The target was pyridoxamine 5'-phosphate oxidase from Streptomyces.

Target sequence: MGRELTQEDASGFLGRGLDFADNSGRLQHWFDLARMVRATGGSRAIRETFCWESRTRVARLWGSQDSRLVNGFMGRPWARLSCDALDRSWWVVAEGRVELSEPTREPGDATGRELITKTTAYGSRPNERYQEAVDQRMLVVRLHVTRLYGALRPEDEWDAGEEPTYW

Starting binder sequence: GAFDELVKAKIEADDKIHNIIKEIDKLNDEGISENEKRIAELFLELGAVKRRKASAMARLAAGADPARIERRLNELLQ

This is the structural model for those sequences.
């Protein structure tokens, strides 16, 4: 029988892949990107990584201001981020409002510091990464989560045989 | 020593994570459905590298204080 997750458990699953050394053996690094919804219809989901800040309930993605990811949020400030364990043992959905930062324009500016300190993509080599982010016109996509829910799947559904089709 | 090897492993993992994510972003921007299999493969590799990084960090934290780790990281990244 599947079991609905508490808010604390769902938040824990969203964060474990980034901070969890002793349980890093779980294969939950597959994250579906938040789905964009246009006023006249939906859009395809894009698979991306993200970072979760549980205290503030913010999921952060990042991308160039010219990227498909960022352009897909222009004018559409709502998103859904869905995550599935690779073995299908759990799933979590986070939904909320999207806020885009300013692109980083100079090494060490506020957006650059957010990229370095709040994402895993910029963990080492901060001086090189600051300049690279500026060159790429990188910004942060903040998902302010207002709905968070998920479930454990019944064990007979784990590793159901076929790889999921990814978008 | 073992400490230096763990610090180097963390640096190498961070670099690999960065490069894998850049490749995923490039493939997503192309917008071609044929890239979906390659993106899935990159996410599997990303998970493996993240697990190796987490193991190295746990071993570092067990054996040294954060200030020593930070100093050695800075020295090796010069």
């Amino acid at each position: 029988m599947g079991r609905e997750l508490t808010q604390e458990d769902a938040s824990g699953f969203l964060g474990r892949g980034l901070d969890f050394a002793d349980n890093s053996g779980r294969l939950q690094h597959w994250f579906d990107l938040a789905r964009m919804v246009r006023a006249t219809g939906g859009s395809r989901a894009i698979r991306e990584t993200f970072c979760w800040e549980s205290r503030t309930r913010v999921a952060r993605l990042w991308g160039s201001q010219d990227s498909r990811l960022v352009n897909g949020f222009m004018g559409r400030p709502w998103a859904r981020l869905s995550c599935d364990a690779l073995d299908r043992s759990w799933w979590v959905v986070a939904e909320g409002r999207v806020e885009l930062s300013e692109p980083t324009r100079e090494p060490g500016d506020a957006t650059g510091r957010e990229l370095i300190t709040k994402t895993t993509a910029y963990g080492s080599r901060p001086n090189e990464r600051y300049q690279e982010a500026v060159d790429q016109r990188m910004l942060v996509v903040r998902l302010h989560v207002t709905r968070l829910y998920g479930a454990l799947r019944p064990e007979d559904e784990w590793d159901a045989g076929e790889e999921p089709t990814y978008w | 020593g073992a400490f230096d090897e763990l610090v180097k492993a963390k640096i190498e993992a961070d670099d690999k994570i960065h490069n894998i994510i850049k490749e995923i972003d490039k493939l997503n921007d192309e917008g071609i459905s044929e890239n979906e299999k390659r993106i899935a493969e990159l996410f599997l590799e990303l998970g493996a590298v993240k697990r190796r990084k987490a193991s190295a960090m746990a071993r570092l934290a067990a054996g040294a204080d954060p200030a020593r780790i930070e100093r050695r990281l800075n020295e090796l990244l010069q």

All structures and binding effects described here were computed, and none was measured.

## Step 1: I21H/D25N

With I21H/D25N introduced, the predicted affinity of the binder for the target rose. In the binder's first helix, Ile21 had rested against target Thr49 and Ala121. Histidine kept those contacts, reached Trp62, and hydrogen-bonded to Thr49 and Thr120. Binder Asp25 had sat close to the like charge of target Glu48, whereas the neutral asparagine formed a hydrogen bond with it. Both added bonding and relief of repulsion plausibly contributed, and this variant became the working design.

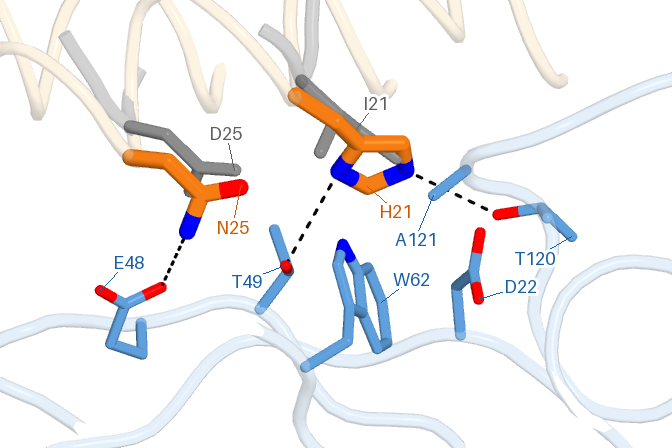
I21H/D25N near target Glu48, Thr49, Trp62, Thr120 and Ala121, with old side chains in gray, new ones in orange and target residues in blue. Throughout, dashed lines are the polar contacts of just the one model drawn; some don't hold up in repeat predictions, and the text doesn't count them.

## Step 2: H21Q/N25K

Following H21Q/N25K, the binder was expected to bind more tightly. Lys25 formed a salt bridge with target Glu48, lay against Trp62 and hydrogen-bonded to its backbone. Gln21 touched target Trp62 and bonded to Thr120, although the binder's contacts with Thr49 and Ala121 thinned. Position 25 had now gone from negative to neutral to positive beside an acidic residue, an attractive explanation even though neither mutation was tested alone. Both were carried forward.

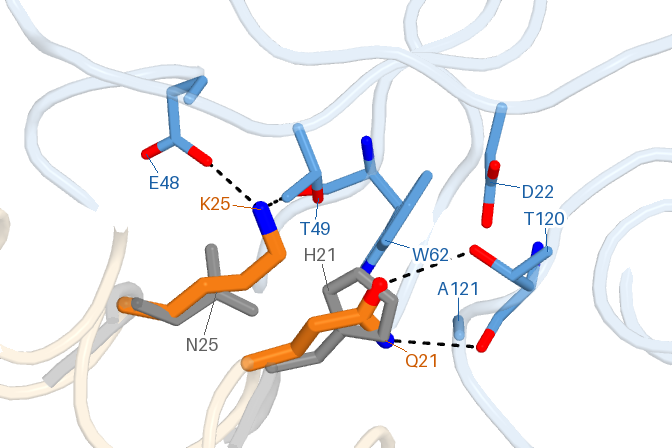
H21Q/N25K beside target Glu48, Thr49, Trp62 and Thr120.

## Step 3: N19E/K50D/S55E

Judged against the working design, N19E/K50D/S55E conferred improved predicted binding. In the second helix, Lys50 had only grazed target Asp22 and Asn23, while Asp50 settled against Phe31. Binder positions 19 and 55 had no lasting target contact before or after. The binder shifted, and its Gln21 lost a hydrogen bond to the backbone of target Thr120. These contacts did not readily explain the gain, but all three mutations entered the working design.

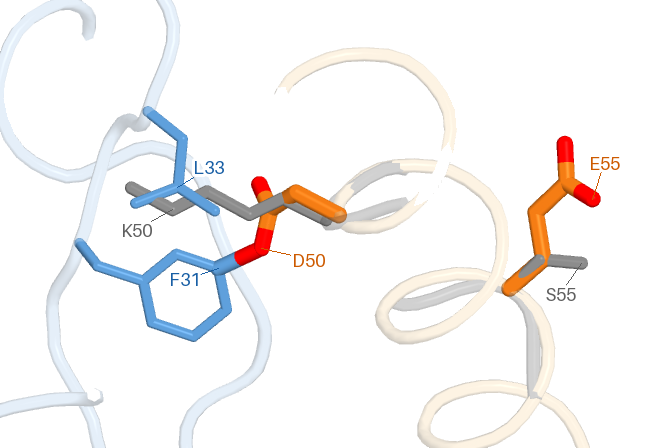
K50D and S55E with target Phe31 and Leu33, the old binder laid onto the new pose.

## Step 4: E45N/L46H/I69F

The model's verdict on E45N/L46H/I69F was severely impaired binding. No reliable binding arrangement emerged, so the new contacts were unknown. Binder Glu45 and Ile69 had not engaged the target, and Leu46 had only brushed target Thr49. Replacing hydrophobic helix residues may have disturbed the binder's own packing, and the mutations were discarded.

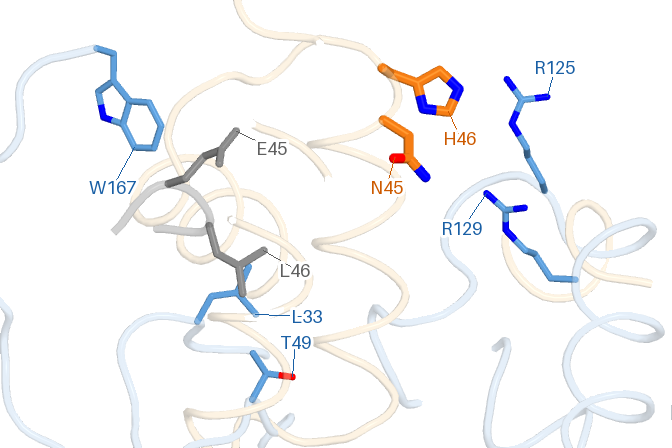
L46H and E45N near target Leu33, Thr49 and Arg125, the variant laid onto the earlier design's pose.

## Step 5: I17Q/L44W

Checked computationally, I17Q/L44W looked about even with the working design. Binder Leu44 had made marginal contact with target Leu86 and Trp167. The larger tryptophan spread across Leu86 and the stretch from Gly161 to Pro164, hydrogen-bonding to the backbone of Glu162. Binder Gln17 newly touched target Thr120, and the pose moved. More contact did not translate into better predicted binding, and neither mutation was kept.

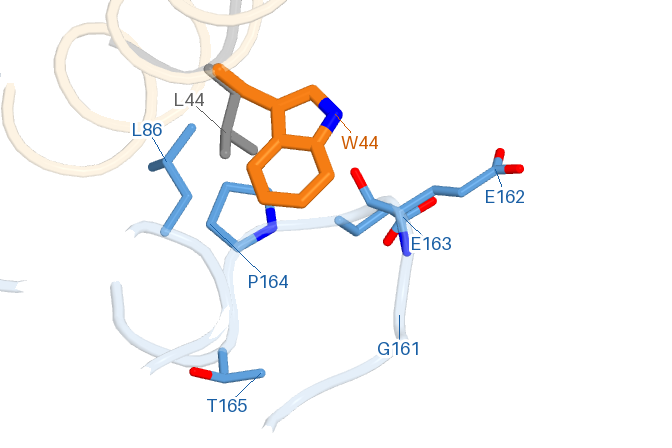
L44W with target Leu86 and Gly161 through Thr165.

## Step 6: D29W/D50S/R51E

With D29W/D50S/R51E introduced, predicted affinity fell sharply. Binder Asp29 had lain against target Ser67 and hydrogen-bonded to the backbone of Arg68. Tryptophan touched Asp66 and Ser67 but lost that bond. Binder Ser50 still met target Phe31, while Glu51 gave up the arginine's faint contact with Leu86, and the binder shifted. The lost backbone bond was a plausible cause, though not an isolated one. The working design was unchanged.

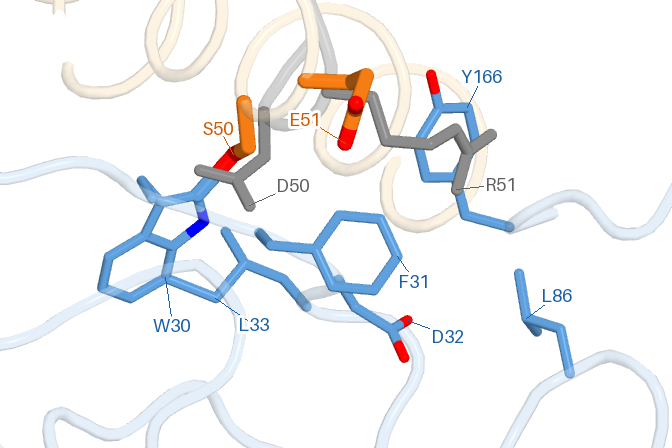
D50S and R51E near target Phe31, Leu86 and Tyr166.

## Step 7: K10E/D14R

Following K10E/D14R, the binder was predicted to bind about as tightly as before. Its Lys10 and Asp14 had both hydrogen-bonded to target Ser124. After the charge reversals, Glu10 lost contact and Arg14 merely rested on the serine. In the shifted pose, binder His18 and Gln21 gained packing on target Ala121 and Trp62, respectively, while binder Glu36 lost its salt bridge to target Arg44. The bonds to Ser124 thus appeared replaceable, but the mutations were not retained.

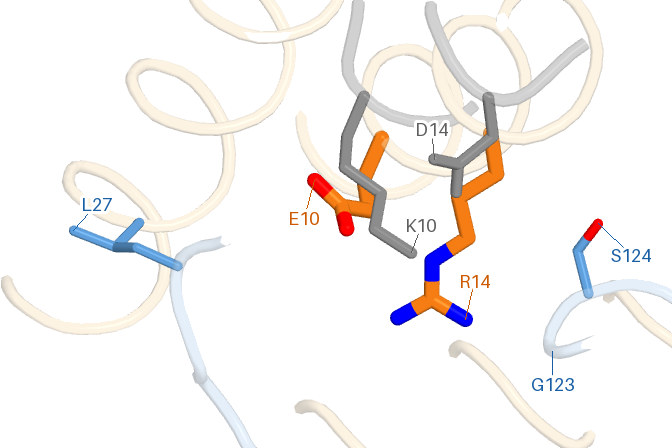
K10E/D14R beside target Gly123 and Ser124.

## Step 8: Q21I/A48D

Relative to the working design, Q21I/A48D conferred no clear change in modelled binding. Binder Gln21 had been hydrogen-bonding to target Thr49 and Thr120, and isoleucine exchanged those bonds for packing against Thr49, Trp62 and Ala121 as the pose adjusted. Binder position 48 stayed out of contact. The site around position 21 seemed to accept either polar bonding or nonpolar packing, and the working design stood.

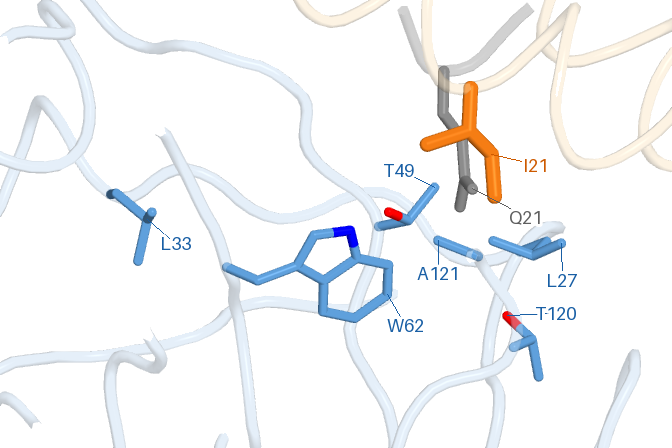
Q21I among target Thr49, Trp62, Thr120 and Ala121.

## Step 9: D29K/F43W/E70Y

For D29K/F43W/E70Y, the model returned greatly impaired binding. It could not place the binder with confidence. Binder Asp29 had bonded to the backbone of target Arg68, Phe43 had covered target Arg47, Glu48 and Thr49, and Glu70 had made no steady contact. A lysine near Arg68 could have been repelled, or tryptophan could have been too bulky at position 43. The variant was set aside.

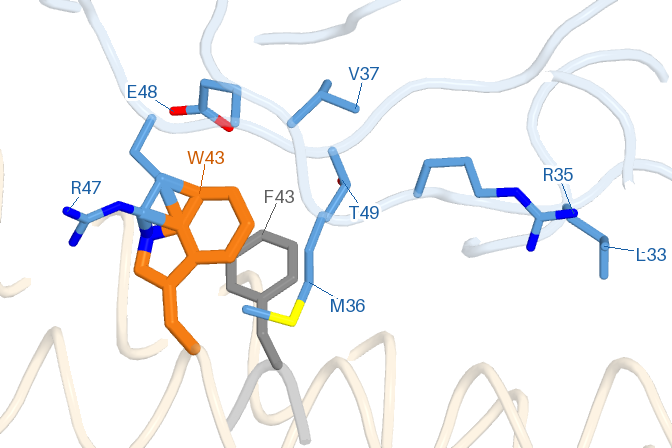
F43W near target Arg47, Glu48 and Thr49.

## Step 10: D29F/F43L/L44Q

On computational testing, D29F/F43L/L44Q looked like a major downgrade. Binder Phe29 lost the hydrogen bond to target Arg68 and only skimmed the surface. Leu43, smaller than the phenylalanine it replaced, scarcely reached target Arg47 and Thr49, and Gln44 remained marginal at Leu86. The binder moved, its Glu36 switching salt-bridge partners from target Arg44 to Arg47. Loosening two neighboring attachment points probably accounted for the loss, and the mutations were dropped.

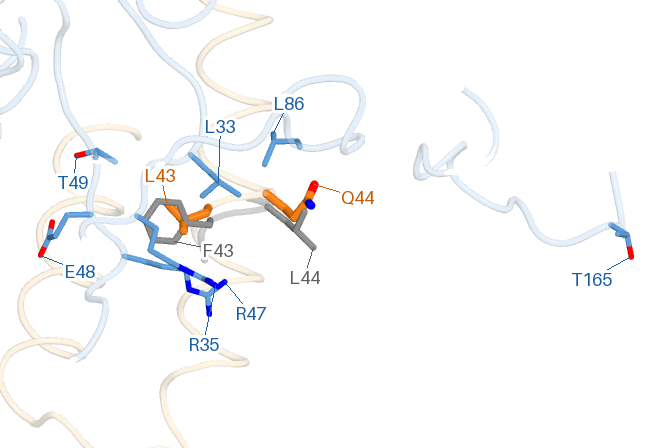
F43L and L44Q with target Arg47, Glu48, Thr49 and Leu86.

## Step 11: K25V/R51Y/A58L

With K25V/R51Y/A58L in place, computed affinity dropped steeply. No dependable complex was obtained. Valine had neither the charge nor the reach to reproduce binder Lys25's interactions with target Glu48 and Trp62. Binder Arg51 had only grazed target Leu86, and Ala58 had no steady contact. Losing the lysine was therefore the most evident liability, although the other mutations could have contributed. None was kept.

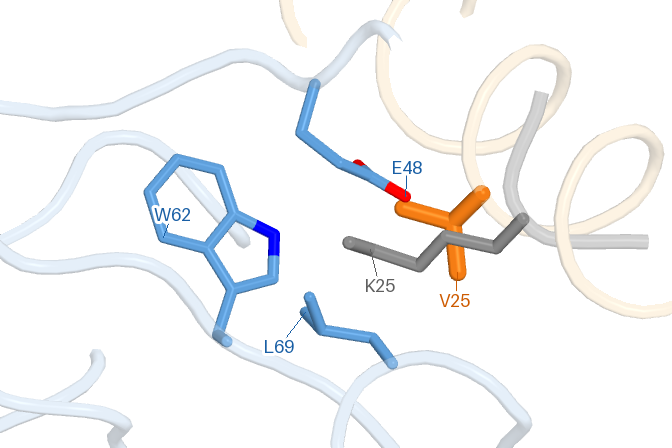
K25V near target Glu48, Trp62 and Leu69.

## Step 12: F43D/P66Q

Following F43D/P66Q, the binder was expected to bind less tightly. Binder Asp43 formed a salt bridge with target Arg47 and touched Met36, but the aromatic packing across Arg47, Glu48 and Thr49 disappeared. Binder Gln66 lost the proline's slight contact with target Ser24. As the pose shifted, the binder gained packing on target Trp62 and Phe31 but lost salt bridges to Arg129 and Arg44. The new ion pair apparently did not repay these losses, and the variant was rejected.

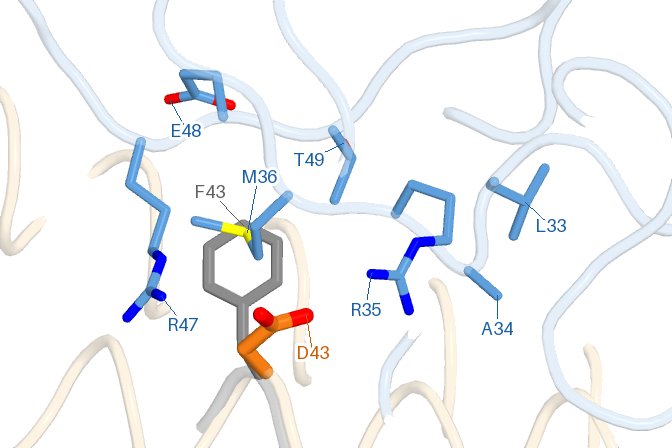
F43D beside target Met36, Arg47, Glu48 and Thr49.

## Step 13: F3L/Q21H/A56I

Compared with the working design, F3L/Q21H/A56I conferred improved predicted binding. Binder His21 kept the hydrogen bond to target Thr49 and gave up the one to Thr120, while its ring packed against Thr49, Trp62 and Ala121. It thus combined features of glutamine and isoleucine. In the adjusted pose, binder His18 gained packing on target Glu132, and binder Leu77 left target Ser124. Binder Leu3 and Ile56 made no steady contact but could have acted through the fold. All three mutations were carried forward.

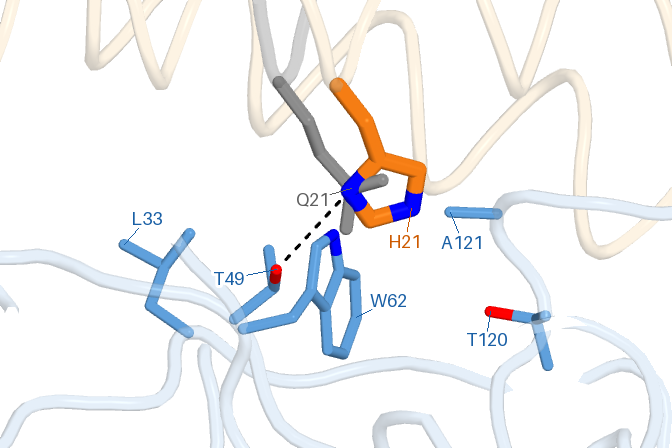
Q21H among target Thr49, Trp62, Thr120 and Ala121.

## Step 14: D50K/E55S/I56A

The model's result for D50K/E55S/I56A was impaired binding. These mutations restored three starting residues, none at a position then in steady contact with the target. Binder Lys50 gained a salt bridge to target Asp22 and touched Trp167, and further contacts appeared elsewhere. However, the binder shifted and its His21 lost the hydrogen bond to target Thr49. The contacts did not clearly explain the decline, though it agreed with the direction of steps 3 and 13. The reversions were not adopted.

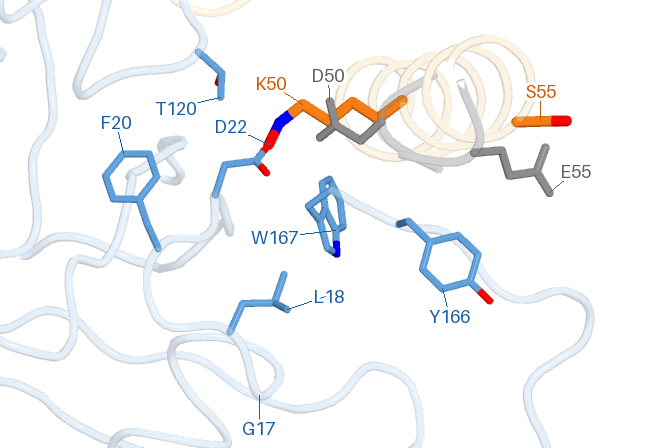
D50K and E55S near target Asp22, Tyr166 and Trp167.

## Step 15: D14M/I39Y/L44F

Assessed by computation, D14M/I39Y/L44F looked like a large downgrade. Binder Met14 still lay on target Gly123 and Ser124, but neither it nor Lys10 hydrogen-bonded to the serine. Binder Tyr39, like the isoleucine, hardly touched target Arg47, and Phe44 lost the leucine's contact with Pro164. In the altered pose, binder Phe43 also slipped off target Glu48. Since step 7 had tolerated losing the Ser124 bonds, accumulated losses were the likelier explanation. The working design was retained.

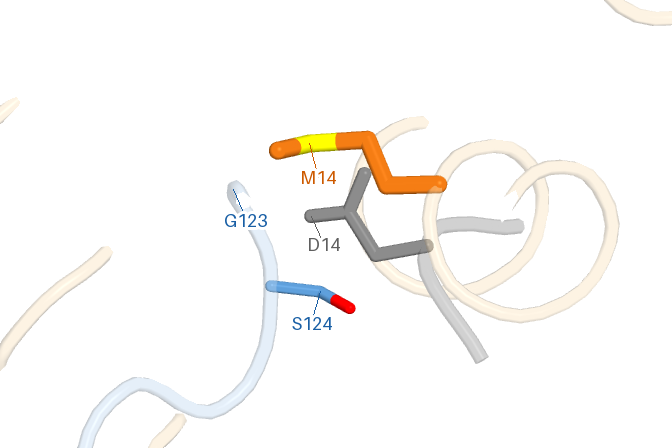
D14M against target Gly123 and Ser124.

## Step 16: H18Y/D50S

With H18Y/D50S introduced, predicted affinity fell. Binder Tyr18 preserved the histidine's packing on target Tyr122, Arg129 and Glu132, and its hydrogen bond to Glu132, but not the bond to the backbone of Ala121. Binder Ser50 only brushed target Phe31. The pose moved, breaking binder Lys22's salt bridge to target Glu132 while binder Asp14 gained a backbone bond to target Ser124. The longer tyrosine may have fitted this polar network less well, and neither mutation was kept.

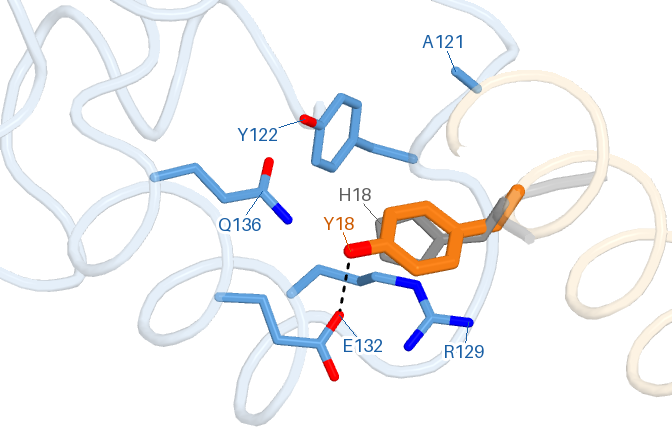
H18Y with target Ala121, Tyr122, Arg129 and Glu132.

## Step 17: I17K/A40D/G47F

Following I17K/A40D/G47F, weaker binding was predicted. Binder Phe47 reached target Phe31, Asp32, Leu33 and Leu86, where glycine had made no steady contact. Binder Asp40 turned the alanine's slight contact with target Arg47 into a salt bridge, and binder Glu36 formed another with the same arginine. Binder Lys17 stayed marginal near target Thr120. The pose shifted, and the added contacts left the decline unexplained. The mutations were discarded.

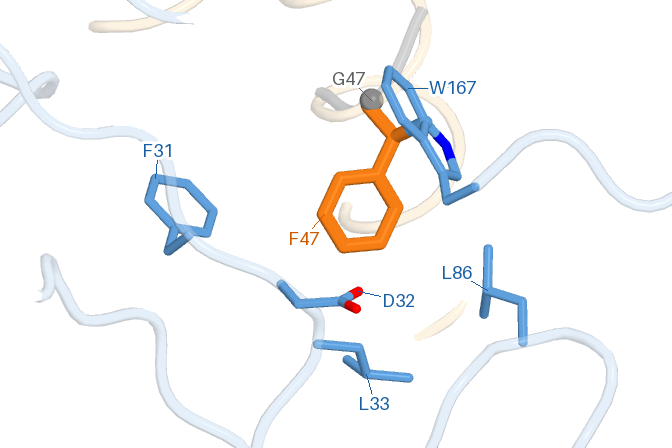
G47F near target Phe31, Asp32, Leu33 and Leu86.

## What the target favored

The best design overall came from step 13. It differed from the start by F3L/N19E/I21H/D25K/K50D/S55E/A56I and was predicted to bind far better, with a confidently modelled interface.

Final binder sequence: GALDELVKAKIEADDKIHEIHKEIKKLNDEGISENEKRIAELFLELGAVDRRKAEIMARLAAGADPARIERRLNELLQ

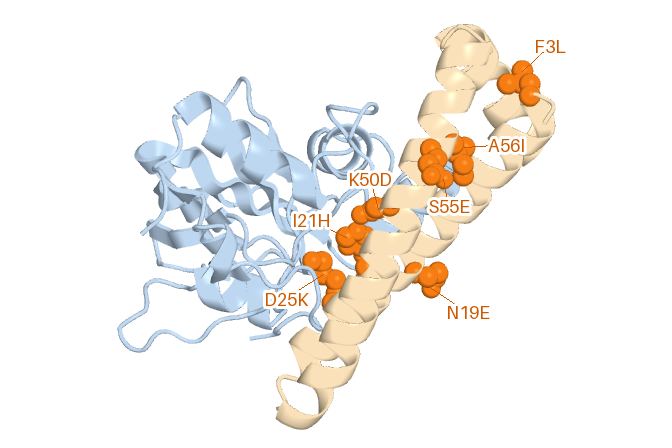
The final complex, with the target in pale blue, the binder in pale orange and side chains that differ from the start as orange spheres.

The binder's first helix carried most of the interface. The predictions favored a long, positive side chain at position 25, facing target Glu48 and Trp62. At position 21 they favored histidine, which could both pack and hydrogen-bond, although glutamine and isoleucine were workable. Binder His18 and Lys22 engaged target Glu132, binder Asp15 paired with target Arg125 and Arg129, and binder Asn28 bonded to target Arg47 and Glu48. A small polar residue, Asp29, suited the backbone of target Arg68. In the second helix, Phe43 supplied a flat surface for target Arg47 through Thr49. Binder Lys10 and Asp14, beside target Ser124, appeared more negotiable.

The predictions disfavored variants with an acid or valine at binder position 25, a large residue at 29, tyrosine at 18, any tested replacement of Phe43, or a return to the starting residues at 50, 55 and 56 together. Because mutations always came in groups, each preference remained an inference. Extra bulk or new salt bridges along the second helix brought no predicted gain, and the models favored preserving the first helix's matched charges and hydrogen bonds over simply enlarging the contact surface.